# Nanobody recognition of a DNA methyltransferase

The target is a SAM-dependent DNA methyltransferase from Rhizobiaceae, or possibly one domain of it, and the binder is a 120-residue nanobody.

Target sequence: MASKNIGGLMAGGLAISQAEHFYPTPPEPTQSLIDFYGDIIPLIVVEGACGNGAMSRVIAANGFTVLSSDRYHRGFGWGAVDFTSLPAIDAWKRCAMITNPPFFAADEFIIHAHRLGFPFIALYLKQTYWNAAKRYDLWKKYPPKAQHPLSWRVDFTGGRNATMDCMWCCWGDNVPVSNEPLRRP

Starting nanobody: EVQLVESGGGLVQAGGSLRLSCAASGFAFRPDITTWYRQAPGKEREWVAAIFTGGTTTYADSVKGRFTISRDNSKNTVYLQMNSLKPEDTAVYYCNVLAFGRGGGFRNYWGQGTQVTVSS

In silico complex, binder last:
């Protein structure tokens, strides 16, 4: 039915229309996160599921150093880096992790980002992400500091049909406890 | 085959300087993150400094202001300039490279290390 059946669909909640299309994350959700957090975000950002680089470009345009999948940022070859396979290095403790993970891997992204010790973690997730029995223990182990809905409907398809509402889920010692909706940039 | 070779270690008096080199052989990789680690006898390995794609650097607090990491792409080499050395800097220094590869995944390479000894 759908060409990627779910996998690529989940990078930002994008649907594969006619089973063939991916739609990148629009720039506004990422810009709204950066506007809200400002200097709390470390200057070096790992963007671990960047697809065609849409999110990485917004982050870089705001003055951050971005490490992302190789298709757009490093100029090497093809294919994405599997964030969940990144080795522990202490330099991650001076970096942020900001990404829109594939839905089937979001649990693993949460776990691995915490294992690597990022002081700022922000994942763009479905608003209903925590509405699952299998995620109860995950929440108890890694309770987010913040869960920001967006104060607008994101258009993932380039048209007017928003098929999925998302939020920024954030962790970090310096992240304030918040559910404040983020303003459209 | 990609190999990392550290060099430039040795014996130096406190207050002195050394420059460590991490030379990569193997044409087919481009490092995304190069990190210097050190390990003193009986202690855990600690990171010292890192240089990221684009040239951004970060340092452990214990070496900030004394050590400088830099890259010479024409020589495929990363340097660690170590100034104002102290006896507590005595360790084996290791170079680590993380490189994102074609076709997905990443490659993680370690050198064999170079000894730095700082006498008081």
């Amino acid at each position: 039915m759908a060409s990627k059946n779910i996998g690529g669909l989940m990078a930002g909640g994008l649907a594969i229309s006619q089973a063939e299309h991916f739609y990148p994350t629009p720039p506004e959700p990422t810009q709204s996160l950066i506007d809200f957090y400002g200097d709390i975000i470390p200057l070096i950002v790992v963007e671990g599921a960047c697809g065609n680089g849409a999110m990485s470009r917004v982050i870089a345009a705001n003055g951050f150093t971005v490490l992302s999948s190789d298709r757009y940022h490093r100029g090497f070859g093809w294919g994405a880096v599997d964030f969940t396979s990144l080795p522990a290095i202490d330099a991650w403790k001076r970096c942020a992790m900001i990404t829109n993970p594939p839905f089937f891997a979001a649990d693993e992204f949460i776990i691995h980002a915490h294992r690597l010790g990022f002081p700022f973690i922000a994942l763009y997730l479905k608003q209903t992400y925590w509405n699952a029995a299998k995620r109860y223990d995950l929440w108890k182990k890694y309770p987010p500091k913040a869960q920001h809905p967006l104060s607008w409907r994101v258009d993932f398809t380039g048209g007017r049909n928003a098929t999925m509402d998302c939020m920024w889920c954030c962790w970090g010692d310096n992240v304030p406890v918040s559910n404040e909706p983020l303003r459209r940039p | 085959e990609v190999q990392l070779v550290e060099s430039g270690g040795g014996l130096v008096q406190a207050g002195g300087s050394l420059r460590l080199s991490c030379a990569a052989s193997g044409f087919a990789f481009r490092p995304d993150i190069t990190t210097w680690y050190r390990q003193a006898p009986g202690k855990e390995r600690e990171w010292v400094a890192a240089i990221f794609t684009g040239g951004t650097t970060t340092y452990a607090d214990s070496v900030k202001g004394r050590f400088t990491i830099s890259r010479d792409n024409s020589k495929n080499t990363v340097y660690l300039q170590m100034n104002s050395l102290k006896p507590e800097d005595t360790a084996v220094y290791y170079c680590n490279v993380l490189a994102f590869g074609r076709g997905g995944g990443f490659r993680n390479y370690w050198g064999q290390g170079t000894q730095v000894t700082v006498s008081s």

The site on the target includes strand residues Ile44 and Thr65 to Leu67, and a stretch of loop and helix from Trp78 to Cys95. Numbering is sequential along each chain, not by an antibody scheme. Each variant is made from the baseline, the best design so far, and compared with it. All structures and outcomes here are computer predictions, not measurements.

## 1. I33W and R102N

The I33W and R102N pair is predicted to hurt binding. In the baseline, CDR1 residue Ile33 rests against the target's Ile89 and Trp92, while Arg102 of CDR3 has no lasting partner. The variant cannot be placed on the target with confidence. Tryptophan may be too bulky for the space isoleucine fills, but the replacements are not tested separately.

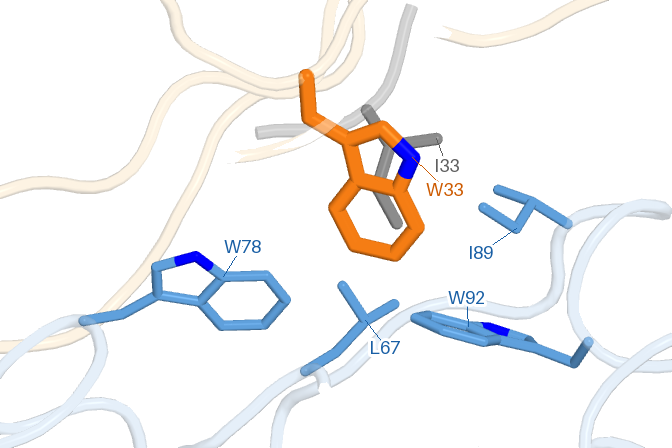
I33W is shown near target Ile89 and Trp92, with the old side chain in gray, the new one in orange and target residues in blue. Throughout, dashed lines are the polar contacts of just the one model drawn; the discussion ignores those that don't recur across predictions.

## 2. L98V and G103K

The L98V and G103K variant looks like a worse binder than the baseline in the prediction. In CDR3, Leu98 lies against target Pro87 and Trp92, and Gly103 makes no consistent contact. No reliable pose emerges for the variant. The shorter valine may fall short of leucine's partners, or lysine may restrict the loop.

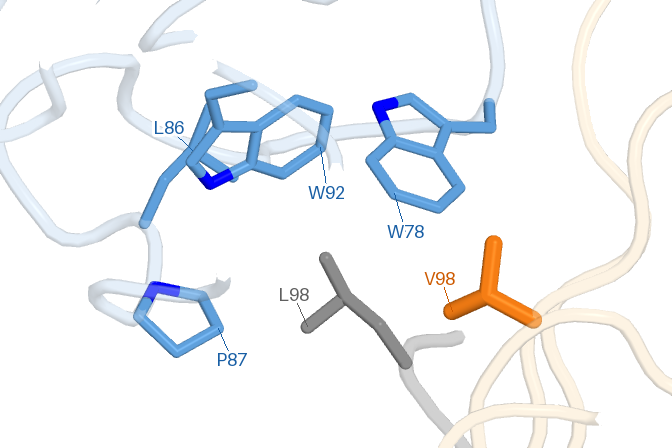
L98V is shown with target Leu86, Pro87 and Trp92.

## 3. I33F and N96D

Predicted affinity after I33F and N96D is reduced, and the binding geometry becomes uncertain. Phenylalanine puts a rigid ring where the binder's Ile33 meets target Ile89 and Trp92. Aspartate puts a charge where Asn96 of CDR3 grazes the same Ile89. Either could suit this nonpolar surface poorly.

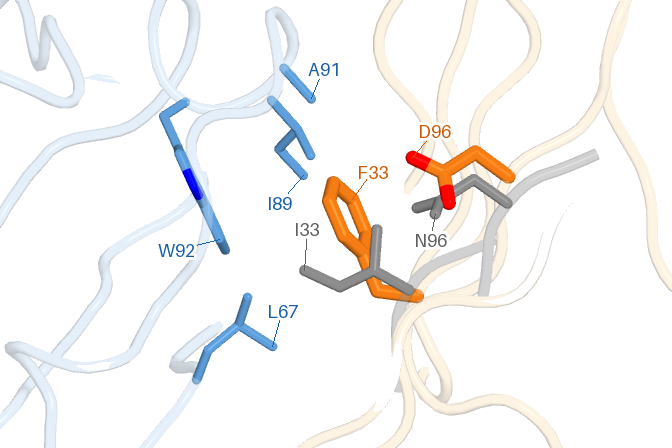
I33F and N96D are shown with target Ile89, Ala91 and Trp92.

## 4. F100I and F106L

Together, F100I and F106L are expected to weaken binding. In the baseline's CDR3, Phe100 covers target Val81 and Leu86, and Phe106 covers Ser85, Leu86 and Pro87. The variant has no dependable pose. Both new side chains are still hydrophobic, which suggests that the size or flat shape of at least one ring matters.

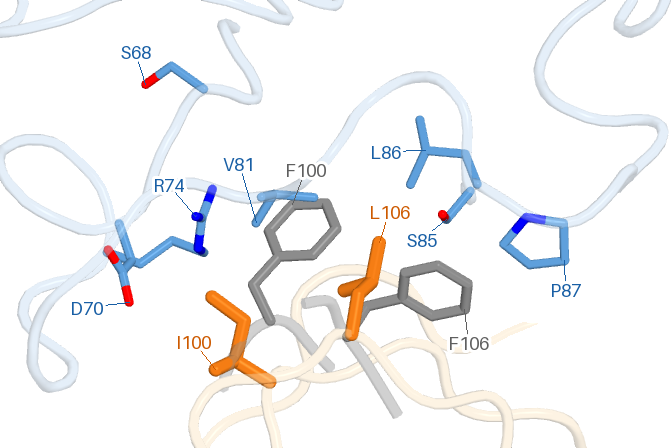
F106L and F100I, laid onto the baseline's pose, are shown with target Val81, Ser85, Leu86 and Pro87.

## 5. G54K and G101H

The G54K and G101H variant is modelled as a better binder than the baseline. Neither glycine has a steady partner on the target. Lys54 in CDR2 now brushes target Val66, while His101 in CDR3 remains unengaged. So light a contact hardly explains the gain, and neither replacement can be credited alone. Both are carried into the new baseline.

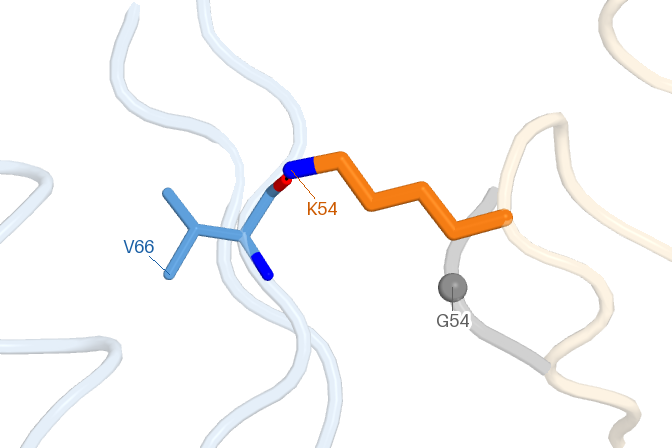
G54K is shown beside target Val66.

## 6. T53W

Computed affinity falls after T53W. Thr53 in CDR2 has no regular contact with the target, whereas tryptophan reaches target Leu67 and Trp78. These contacts look chemically favorable and do not account for the loss. The large ring may be costly to accommodate within the loop.

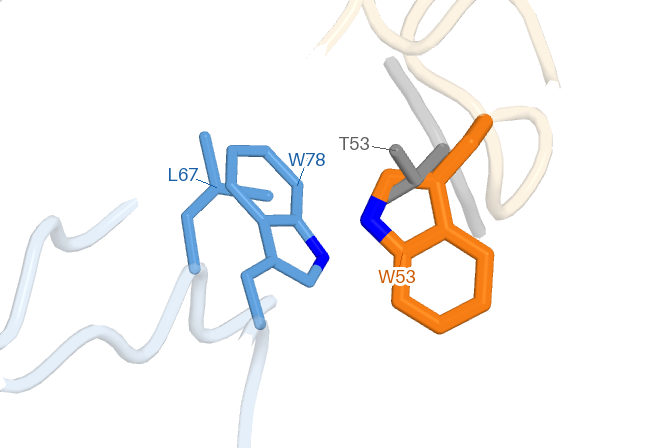
T53W is shown with target Leu67 and Trp78.

## 7. T56I

The T56I replacement is predicted to help binding. Thr56 in CDR2 sits against target Ile44 and Thr65 and forms a hydrogen bond with the latter. Isoleucine gives up that bond but keeps both neighbors. It branches like threonine and offers more nonpolar surface, which plausibly suits Ile44 better. Farther away, the binder's Gly105 gains a backbone-to-backbone hydrogen bond with target Gly79, which may also contribute. Ile56 joins the baseline.

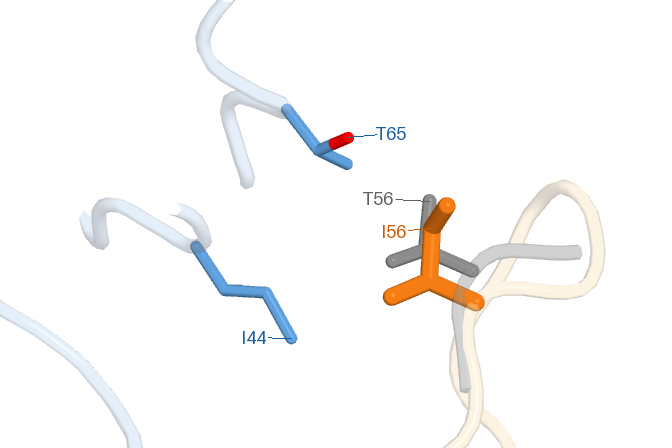
T56I is shown with target Ile44 and Thr65.

## 8. F100I

With F100I alone, the modelled variant appears to be a weaker binder than the baseline. The binder's Phe100 at this stage spans target Trp78, Val81 and Leu86, and isoleucine reaches only Trp78 and Val81. The binder's Phe106 picks up contact with Trp78, but its Gly105 loses the hydrogen bond to target Gly79. The ring may therefore both cover the surface and help hold CDR3 in position.

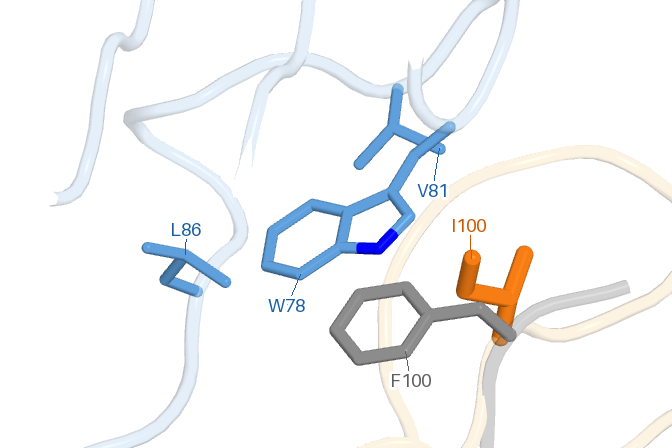
F100I is shown with target Trp78, Val81 and Leu86.

## 9. G105F

Predicted affinity after G105F is greatly reduced. In the baseline, the backbone of CDR3 residue Gly105 is hydrogen-bonded to the backbone of target Gly79 and Ala80. With phenylalanine, no trustworthy pose is found. Glycine has no side chain and can adopt angles that strain other residues, and either property could be what lets the chains approach so closely.

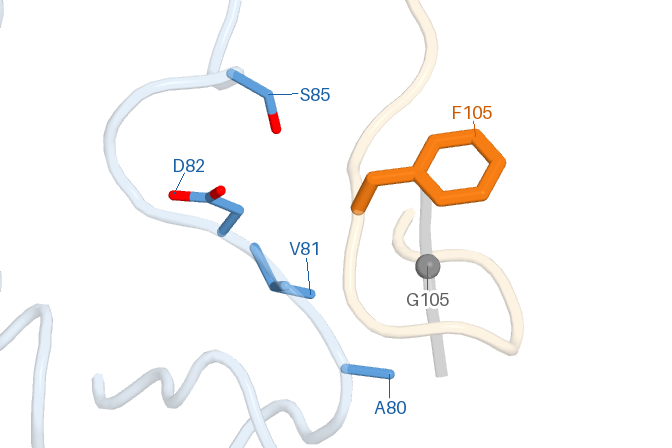
G105F, laid onto the baseline's pose, is shown with target Ala80, Val81, Asp82 and Ser85.

## 10. L98E and G105R

The L98E and G105R combination is expected to impair binding. Glu98 keeps leucine's contact with target Pro87 but loses Trp92, and its charge is an unlikely match for that nonpolar patch. Arg105 retains none of glycine's backbone bonding to the target. Losses also extend elsewhere: framework Tyr37 no longer bonds to the backbone of target Asp90, and the binder's Phe52 and Asn108 leave target Cys95 and Pro87, respectively. Either replacement could be responsible.

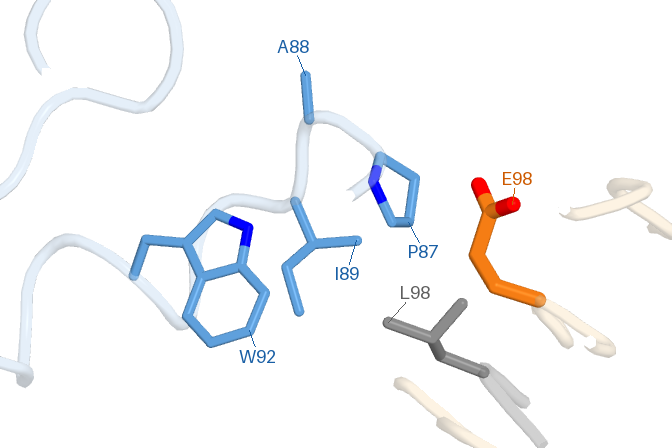
L98E is shown with target Pro87, Ile89 and Trp92.

## 11. R30S and D32N

The R30S and D32N variant is predicted to be a far better binder than the baseline. Neither CDR1 position holds a steady contact with the target, before or after. The only contact change is that the binder's Phe100 leaves target Leu86, so the contacts do not explain the gain. Removing these opposite charges might alter the preferred shape of CDR1, but that is conjecture. Both replacements pass into the baseline.

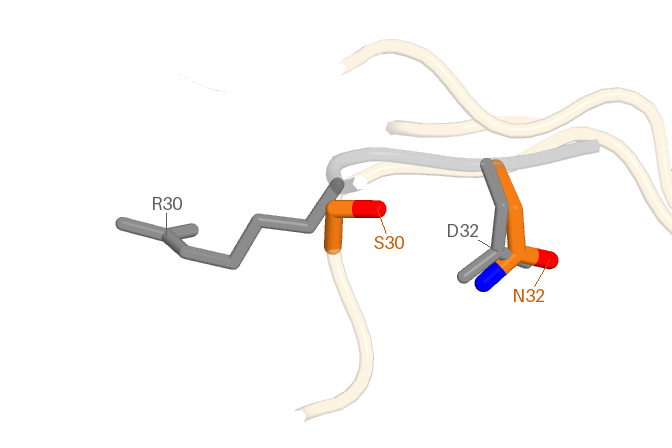
D32N and R30S are shown, with no target residue near enough to be drawn.

## 12. L98A

Computed affinity drops sharply after L98A. The binder's Leu98 bridges target Pro87 and Trp92, whereas alanine only skims Ile89. The binder's Thr58 also parts from target Arg94, its Phe106 leaves Val81, and its Gly105 loses the bond to Gly79. This single replacement suggests that leucine fills a hydrophobic space on which the seating of the wider interface depends.

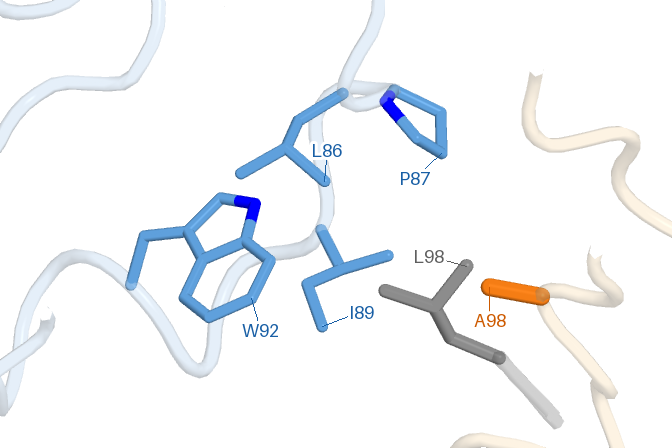
L98A is shown with target Pro87, Ile89 and Trp92.

## 13. G104D

The G104D replacement is predicted to hurt binding severely. Gly104 in CDR3 lightly touches target Gly79 and Ala80. Aspartate keeps only the faint contact with Ala80, and the neighboring Gly105 loses its backbone hydrogen bond to that residue. A side chain at position 104 probably disturbs the turn that presents Gly105 to the target.

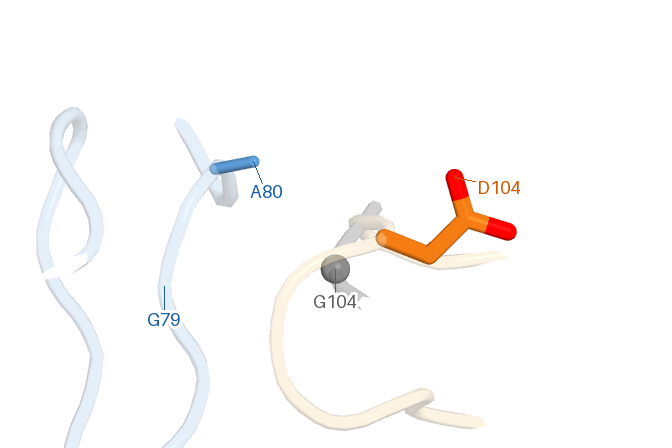
G104D is shown with target Gly79 and Ala80.

## 14. L98W and G104N

In the model, the L98W and G104N variant looks like a much worse binder than the baseline. Trp98 meets target Pro87 and Ile89 instead of Pro87 and Trp92, and Asn104 loses glycine's light touch on the target. The whole pose shifts. The binder's Ile33 trades target Ile89 and Trp92 for Pro87, and its Tyr37 loses the bond to Asp90. New contacts from binder Trp47 to target Ala91 and from binder Phe52 to target Ile89 do not compensate. An oversized ring, an altered turn or both may displace the nanobody.

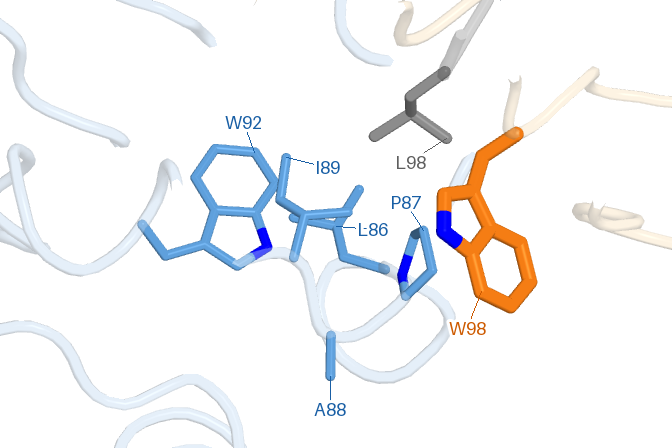
L98W is shown with target Pro87, Ile89 and Trp92.

## 15. I56L and F106Y

Expected affinity after I56L and F106Y is much lower. The binder's Leu56 keeps target Ile44 but loses Thr65, perhaps because it branches farther from the backbone than isoleucine. Its Tyr106 stays on target Ser85, Leu86 and Pro87 and adds a hydrogen bond to the Ser85 backbone, but loses Val81. The new bond does not rescue the pair, although which replacement costs more is unresolved.

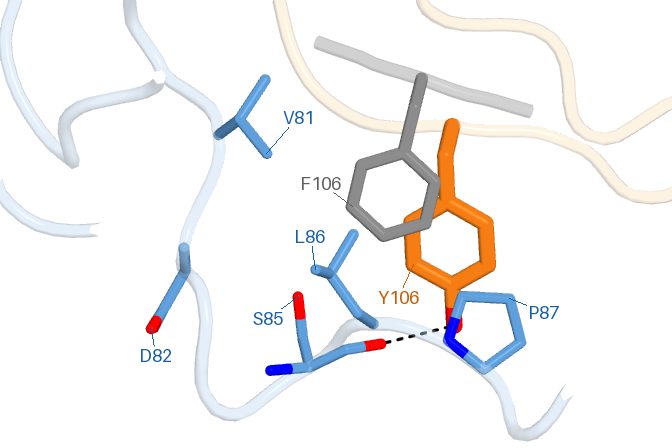
F106Y is shown with target Val81, Ser85, Leu86 and Pro87.

## 16. G104H and F106I

The G104H and F106I pair is predicted to weaken binding greatly, and it yields no well-defined pose. Histidine adds bulk where the binder's Gly104 skirts target Gly79 and Ala80. Isoleucine removes the ring that spans target Val81 and Ser85 to Pro87. Both could unsettle the same short stretch of CDR3.

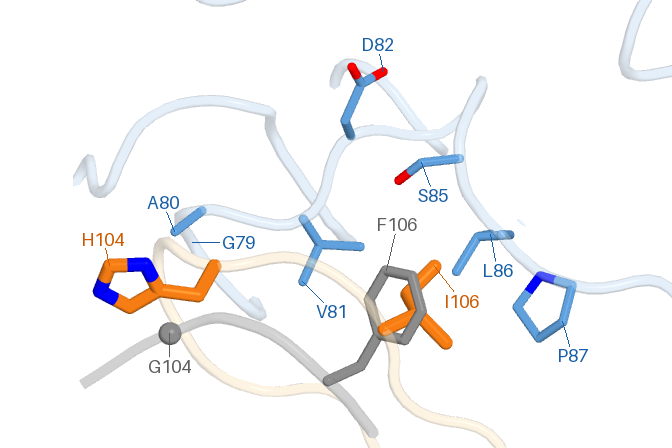
F106I and G104H, laid onto the baseline's pose, are shown with target Gly79 to Asp82 and Ser85 to Pro87.

## 17. G104H and G105R

The G104H and G105R variant is computed to be a far poorer binder than the baseline. His104 lies against target Ala80 more fully than glycine does, but Arg105 forfeits the backbone bonds to Gly79 and Ala80. The binder's Pro31 and Phe100 both leave target Trp78, and its Ile33 leaves Ile89. Added side-chain contact seems a poor exchange for the backbone pairing.

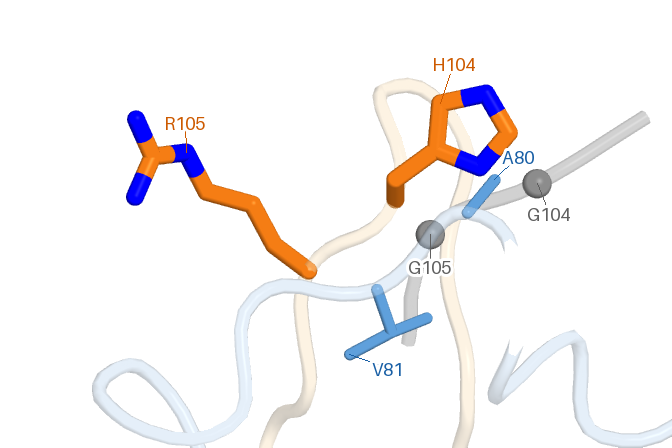
G104H and G105R are shown with target Ala80 and Val81, with the baseline laid onto the variant's pose.

## The best design and what the target favors

The best design is variant 11, which carries R30S, D32N, G54K, T56I and G101H. It is predicted to bind far better than the starting nanobody, and its modelled interface is moderately confident.

Final nanobody: EVQLVESGGGLVQAGGSLRLSCAASGFAFSPNITTWYRQAPGKEREWVAAIFTKGITTYADSVKGRFTISRDNSKNTVYLQMNSLKPEDTAVYYCNVLAFHRGGGFRNYWGQGTQVTVSS

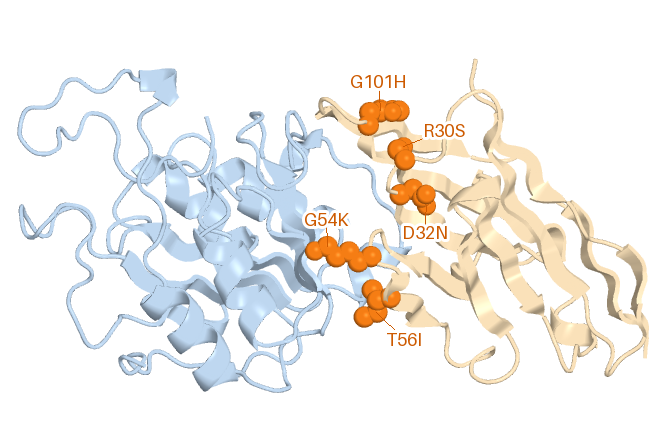
The whole final complex is shown with the target in pale blue, the binder in pale orange and the side chains that differ from the start as orange spheres.

The predictions favor hydrophobic side chains of closely matched size. The binder's Leu98 fits against target Pro87 and Trp92, and its Phe100 against Trp78 and Val81. Its Gly104 and Gly105 appear to let CDR3 pair with the backbone of target Gly79 and Ala80. Single replacements support each of these choices. Ile33, on target Ile89 and Trp92, and Phe106, on Val81 and Ser85 to Pro87, also seem worth keeping, although they are changed only in pairs.

In CDR2, the predictions prefer isoleucine to threonine at position 56, facing target Ile44 and Thr65. Lys54 finally rests on target Thr65 and bonds to the Val66 backbone. The binder's Phe52 covers target Ile44, Leu67, Ala91 and Cys95, and its Tyr37 and Trp47 meet target Asp90, but these positions are never varied. Away from direct contact, Ser30 and Asn32 are favored together for reasons the structures leave open.

The predictions argue against side chains at binder positions 104 and 105, shrinking Leu98, removing the ring of Phe100 and placing tryptophan at position 53. Enlarging or charging position 98 fares poorly too, though only in paired replacements. Above all, they favor keeping the hydrophobic fit and the backbone pairing over adding contacts at their expense.